# Designing a nanobody against UPF0102 protein SAMN05421779_104404

The target is UPF0102 protein SAMN05421779_104404 from Rhodospirillales.

Target sequence: MIETPPTADSKGRRAENVAALTLRFLGWQIEARRFTSGRGSGAGEVDLVARKGPVLAFIEVKARPTTTEALEAVTADQRQRIARAAEGWIAKHPSDAQAQIRFDVIAVPASGRPLHLADAWRPEPEDSAKPRERWRGFAQNT

Starting nanobody, numbered sequentially along the chain: DVQLVESGGGLVQPGGSLRLSCAASESIFSFLLMAWYRQGPGEQRELVAVIFSSGKTIYADSVKGRFTISRDNAKNMVYLLMSNLRPEDTAVYYCNRSKNSPWGQGTQVTVSS

Every structure and binding effect described here is a computed prediction, not a measurement.

## Lys56 to Arg

The binder's Lys56, in CDR2, forms a salt bridge with target Glu87. Changing it to Arg has a positive predicted effect, and this design becomes the incumbent, the base for further changes.

Arg56 keeps the bridge in a shifted pose and also rests against target Arg84. That added packing may outweigh the closeness of two positive charges. Binder Ser98 also picks up target Ile101.

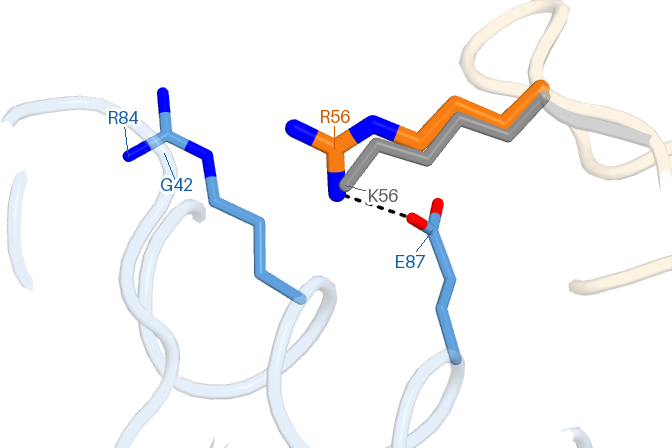
Lys56 to Arg, with the old side chain gray, the new one orange, and target Arg84 and Glu87 blue. The close-ups each come from a single predicted structure, whose polar contacts are dashed; a bond that most other predictions lack is treated as absent in the text.

## Phe52 to His, Lys99 to Met

Phe52 in CDR2 lies against target Glu87 and Ile90, while Lys99 in CDR3 only grazes target Gln98, Ala99 and Gln100. With His and Met in their places, the modelled interface deteriorates sharply.

No reliable binding pose emerges. Losing the hydrophobic phenyl ring is a plausible cause, though either change could contribute.

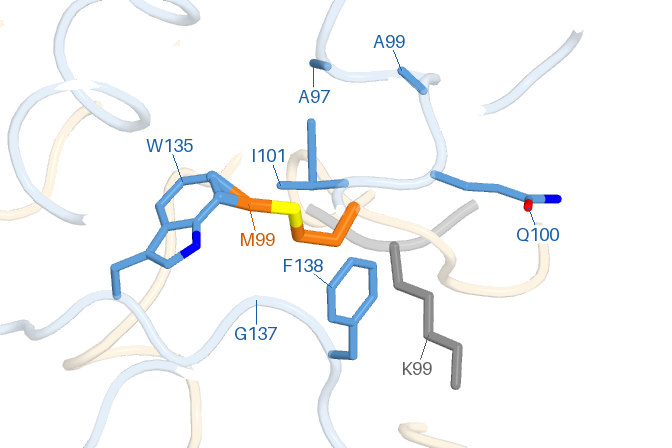
Lys99 to Met, with target Ala99, Gln100 and Trp135.

## Leu32 to Lys, Arg97 to Tyr

Leu32 in CDR1 contacts target Ile101 and Phe103, and Arg97 in CDR3 brushes target Ala97. They become Lys and Tyr, and the predicted effect is strongly negative.

The binder cannot be placed with confidence. A charge beside hydrophobic target residues is probably costly, but Tyr97 may share the blame.

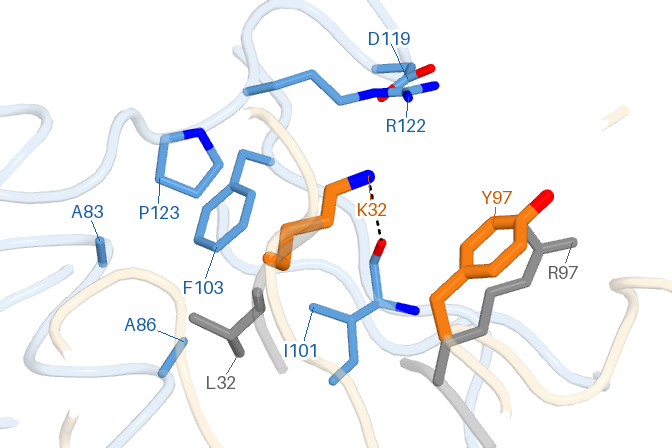
Leu32 to Lys and Arg97 to Tyr, with target Ile101, Phe103 and Asp119.

## Ser53 to Tyr

Tyr replaces Ser53, a CDR2 residue in faint contact with the target loop at Pro123, Pro125 and Glu126. The modelled interface deteriorates.

The ring does reach target Ala83 and both prolines, so the contacts do not explain the loss. It may be too bulky to fit comfortably.

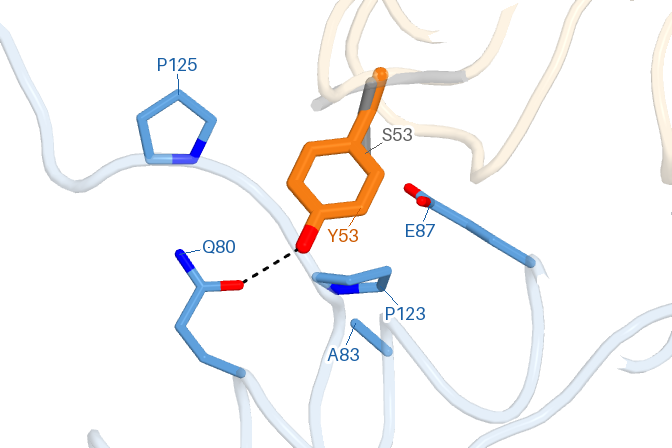
Ser53 to Tyr, with target Ala83, Pro123 and Pro125.

## Leu32 to Val, Ile58 to Arg, Arg97 to Ile

Binder Leu32 meets target Ile101 and Phe103, Ile58 in CDR2 sits on target Ala91, and Arg97 skims target Ala97. Substituting Val, Arg and Ile has a large negative predicted effect.

All three keep their partners, although binder Phe29 loses target Pro125. Val may fill its space less well, or Arg may suit a nonpolar patch poorly; the contacts cannot settle it.

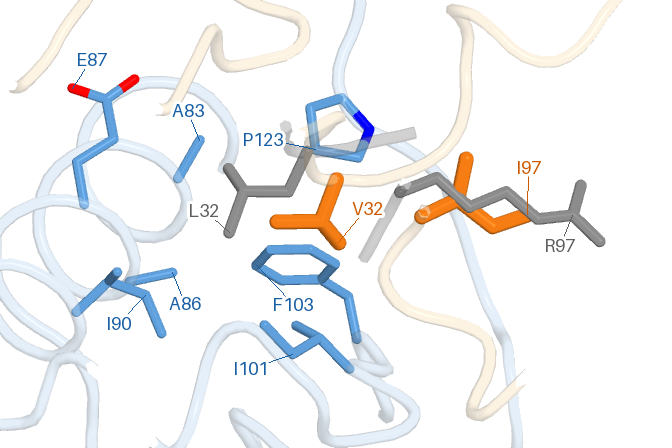
Leu32 to Val and Arg97 to Ile, with target Ile90, Ile101 and Phe103.

## Phe52 to Trp, Asn100 to Leu

This design enlarges binder Phe52, on target Glu87 and Ile90, to Trp. Asn100 in CDR3, which hardly reaches target Gln98, becomes Leu. The modelled interface deteriorates badly.

Trp52 adds target Ala86 and Leu100 settles onto Gln98, but the pose moves. Binder Leu33 loses target Ile90 and Ala97, and Ser98 loses target Ile101. The larger ring may be levering its neighbours away.

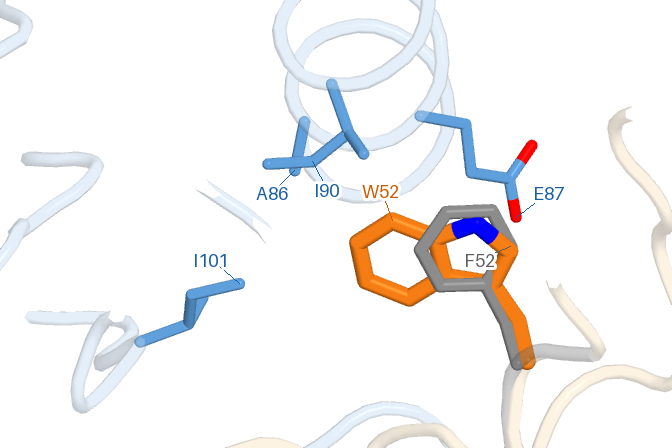
Phe52 to Trp, with the old binder laid onto the new pose beside target Ala86, Glu87 and Ile90.

## Leu32 to Asn, Ile58 to Leu, Asn96 to Tyr

Asn replaces Leu32 against target Ile101 and Phe103, Leu replaces Ile58 against target Ala91, and Tyr replaces CDR3's Asn96, just within reach of target Gln98. The predicted effect is heavily negative.

There is no dependable pose to inspect. A polar amide in the hydrophobic site around position 32 is one suspect among three.

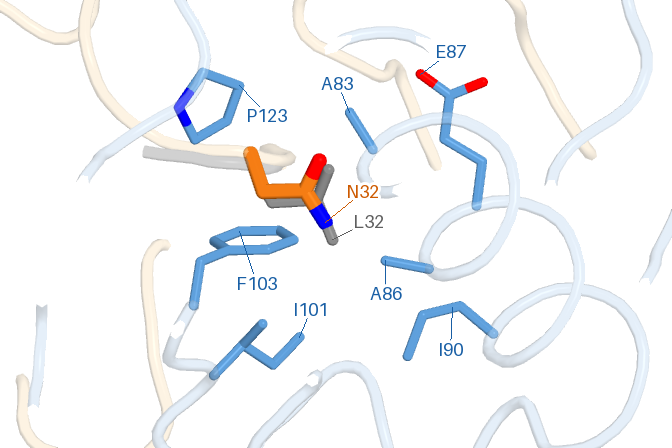
Leu32 to Asn, overlaid on the incumbent's pose with target Ile101 and Phe103.

## Phe52 to Ile

Binder Phe52, resting on target Glu87 and Ile90, changes alone to Ile. The modelled interface deteriorates severely.

The binder's placement becomes uncertain. Hydrophobicity alone seems insufficient here, perhaps because a branched side chain cannot cover the target helix as a flat ring does.

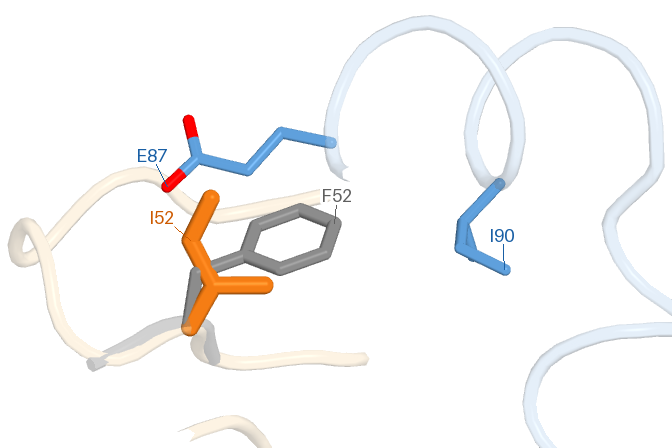
Phe52 to Ile, overlaid on the incumbent's pose with target Glu87 and Ile90.

## Leu33 to Phe

Leu33 in CDR1 touches target Ile90 and Ala97. For Phe at this position, the predicted effect is negative.

Phe33 keeps only Ala97 as the binder shifts. New contacts appear, including a salt bridge from binder Lys99 to target Asp119, but Arg56 loses its bridge to target Glu87 and binder Trp103 leaves target Gln98. The ring probably does not fit the original arrangement.

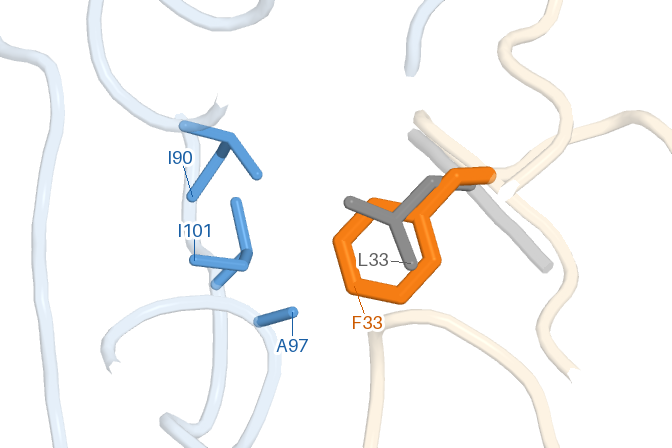
Leu33 to Phe, with target Ile90, Ala97 and Ile101.

## Ser53 to Asn

Binder Ser53, lightly touching target Pro123, Pro125 and Glu126, becomes Asn. The predicted effect is roughly neutral, and the incumbent stays.

Asn53 makes only glancing contacts too. Elsewhere, binder Leu47 gains target Ala97 while Arg56 loses its bridge to target Glu87 and its charge proximity to target Arg84. These differences may cancel.

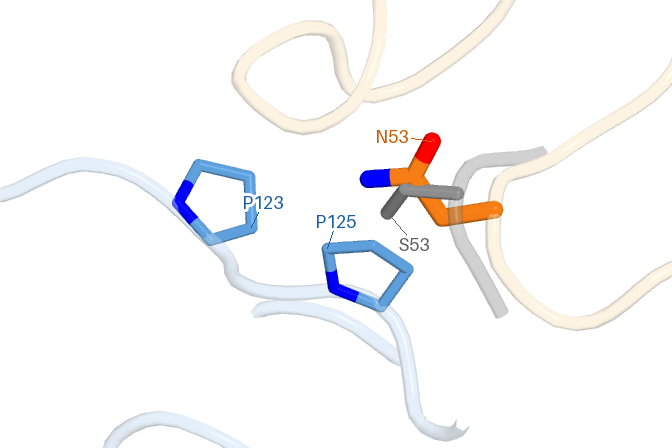
Ser53 to Asn, with target Pro123 and Pro125.

## Phe52 to Tyr

Tyr adds one hydroxyl to binder Phe52, the ring lying on target Glu87 and Ile90. The modelled interface deteriorates steeply.

No trustworthy pose results. Taken with His, Trp and Ile, this suggests a closely fitted site with little tolerance for a different shape or a polar group.

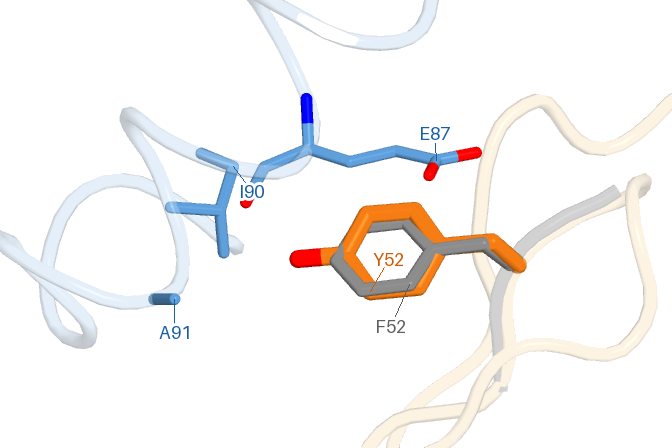
Phe52 to Tyr, overlaid on the incumbent's pose with target Glu87, Ile90 and Ala91.

## Leu32 to Phe, Ser98 to Asp, Lys99 to Glu

Binder Leu32, on target Ile101 and Phe103, becomes Phe. In CDR3, Asp replaces Ser98, which also meets Ile101, and Glu replaces Lys99, which skims target residues 98 to 100. Together they have a strongly negative predicted effect.

The model finds no convincing pose. CDR3 becomes much more acidic, which could be costly beside a largely uncharged stretch of the target, but this design alone cannot separate the changes.

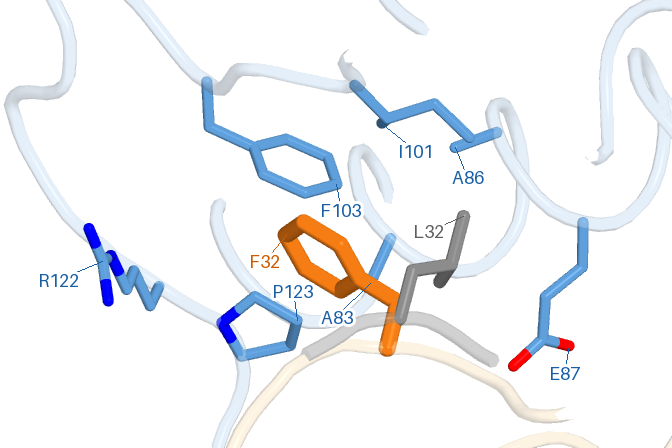
Leu32 to Phe, overlaid on the incumbent's pose with target Ile101, Phe103 and Pro123.

## Ser30 to Gly, Ser54 to Thr, Ile58 to Leu

Ser30 in CDR1 brushes target Arg122. In CDR2, Ser54 hydrogen-bonds to target Glu87 and Ile58 contacts target Ala91. When they become Gly, Thr and Leu, the modelled interface deteriorates.

The pose shifts, yet Thr54 keeps the hydrogen bond, Leu58 adds target Ile90, and Gly30 remains in light contact. Nothing in these contacts clearly accounts for the decline.

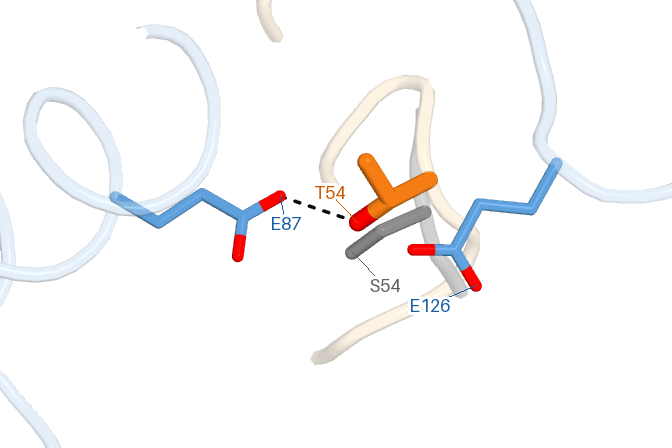
Ser54 to Thr, with target Glu87 and Glu126.

## Leu32 to Phe

Binder Leu32, against target Ile101 and Phe103, now changes to Phe by itself. The modelled interface improves, giving a new incumbent that also carries Arg56.

Phe32 keeps both partners and adds target Ala86, Glu87 and Pro123. It appears to fill a space between helix, strand and loop more completely than Leu. The earlier loss with Phe32 therefore points to Asp98, Glu99 or both.

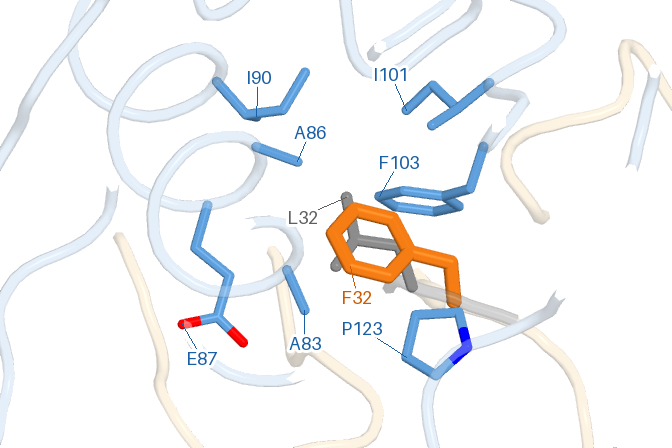
Leu32 to Phe, with target Ala86, Glu87, Ile101, Phe103 and Pro123.

## Ser53 to Val, Ser98 to Asn, Asn100 to Tyr

In this incumbent, Ser53 touches target Pro125 and shares a backbone hydrogen bond with target Glu126. Ser98 meets target Ile101, and Asn100 grazes target Pro54 and Gln98. With Val, Asn and Tyr, the predicted effect is positive, and all three are kept.

Val53 trades the hydrogen bond for packing along target Pro123, Glu124 and Pro125. Asn98 contacts target Ala99 and Gln100, while Tyr100 lies on target Pro54 and Gln100. Prolines offer good surfaces for nonpolar and aromatic groups, so broader packing may explain the gain, though no single change can claim it.

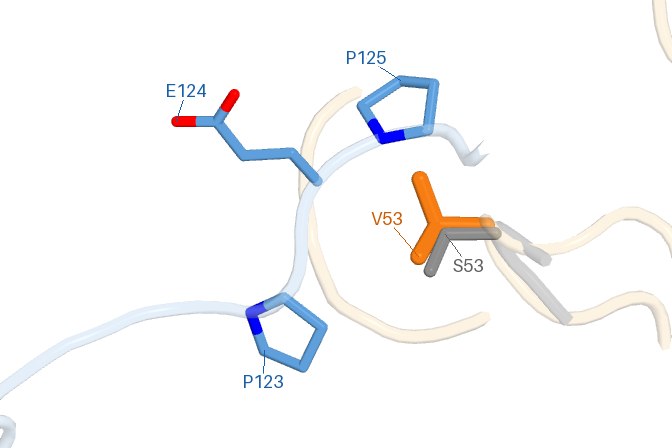
Ser53 to Val, with target Pro123, Glu124 and Pro125.

## Phe29 to Thr, Lys99 to Ile

Phe29 in CDR1 now has no consistent target contact, while binder Lys99 lies against target Gln98, their backbones hydrogen-bonded. On changing them to Thr and Ile, the modelled interface improves, and both join the incumbent.

Thr29 reaches target Pro125, and Ile99 preserves both interactions with Gln98. In the shifted pose, binder Ser30 gains a backbone hydrogen bond to target Arg122 and Ser54 meets target Glu126, although Asn98 leaves target Gln100. The pair may help by seating the binder better on the loop around Pro125.

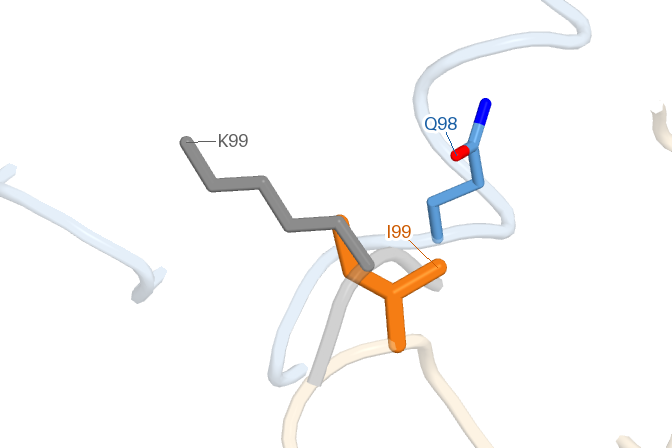
Lys99 to Ile, with target Gln98.

## Phe32 to Lys, Phe52 to Arg

Binder Phe32 sits among target Ala86, Glu87, Ile101, Phe103 and Pro123, and Phe52 covers target Glu87 and Ile90. Replacing them with Lys and Arg has a large negative predicted effect.

No pose can be assigned confidently. Although Glu87 offers an opposite charge, pairing with it probably cannot repay the lost aromatic packing.

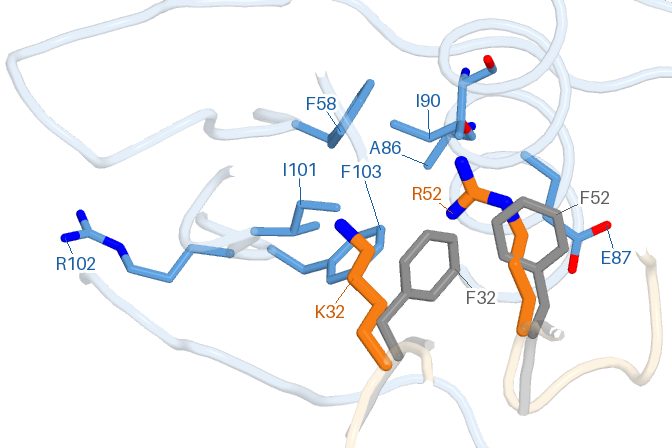
Phe32 to Lys and Phe52 to Arg, overlaid on the incumbent's pose with target Glu87, Ile90 and Ile101.

## The final design

The best design carries Phe29 to Thr, Leu32 to Phe, Ser53 to Val, Lys56 to Arg, Ser98 to Asn, Lys99 to Ile and Asn100 to Tyr. Its interface is modelled with confidence and improves greatly on the starting one.

Final sequence: DVQLVESGGGLVQPGGSLRLSCAASESITSFFLMAWYRQGPGEQRELVAVIFVSGRTIYADSVKGRFTISRDNAKNMVYLLMSNLRPEDTAVYYCNRNIYSPWGQGTQVTVSS

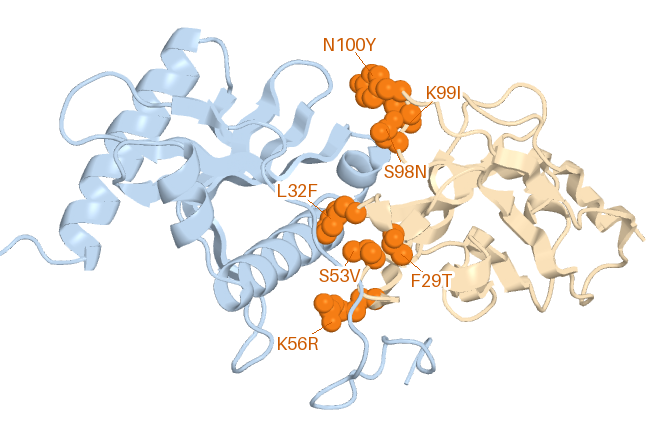
The final complex, with the target pale blue, the binder pale orange, and side chains that differ from the start as orange spheres.

## What this target wants from a binder

The predictions favor a hydrophobic core with Phe at binder position 32, reaching target Ile101 and Phe103, and Phe at 52, on target Glu87 and Ile90. Binder Leu33 and Ile58 flank this core, while framework Tyr37 and Leu47 cover target Gln98 and Pro94.

Around it, they favor polar partners for the target's acids: binder Ser54 hydrogen-bonds to Glu87, and Arg56 bridges Glu87 and Glu126. Compact binder residues Thr29 and Val53 suit the target loop at Pro125, while Ile99 and Tyr100 meet target Gln98, Gln100 and Pro54. Support for those four comes only from combined changes.

The predictions argue against replacing binder Phe52, even with Tyr, and against Phe at 33 or Tyr at 53. Less directly, they disfavor small, polar or charged residues at 32 and an acidic pair at 98 and 99. Extra contacts alone are a poor guide: added bulk seems to pay when it fills available space and leaves the core in place.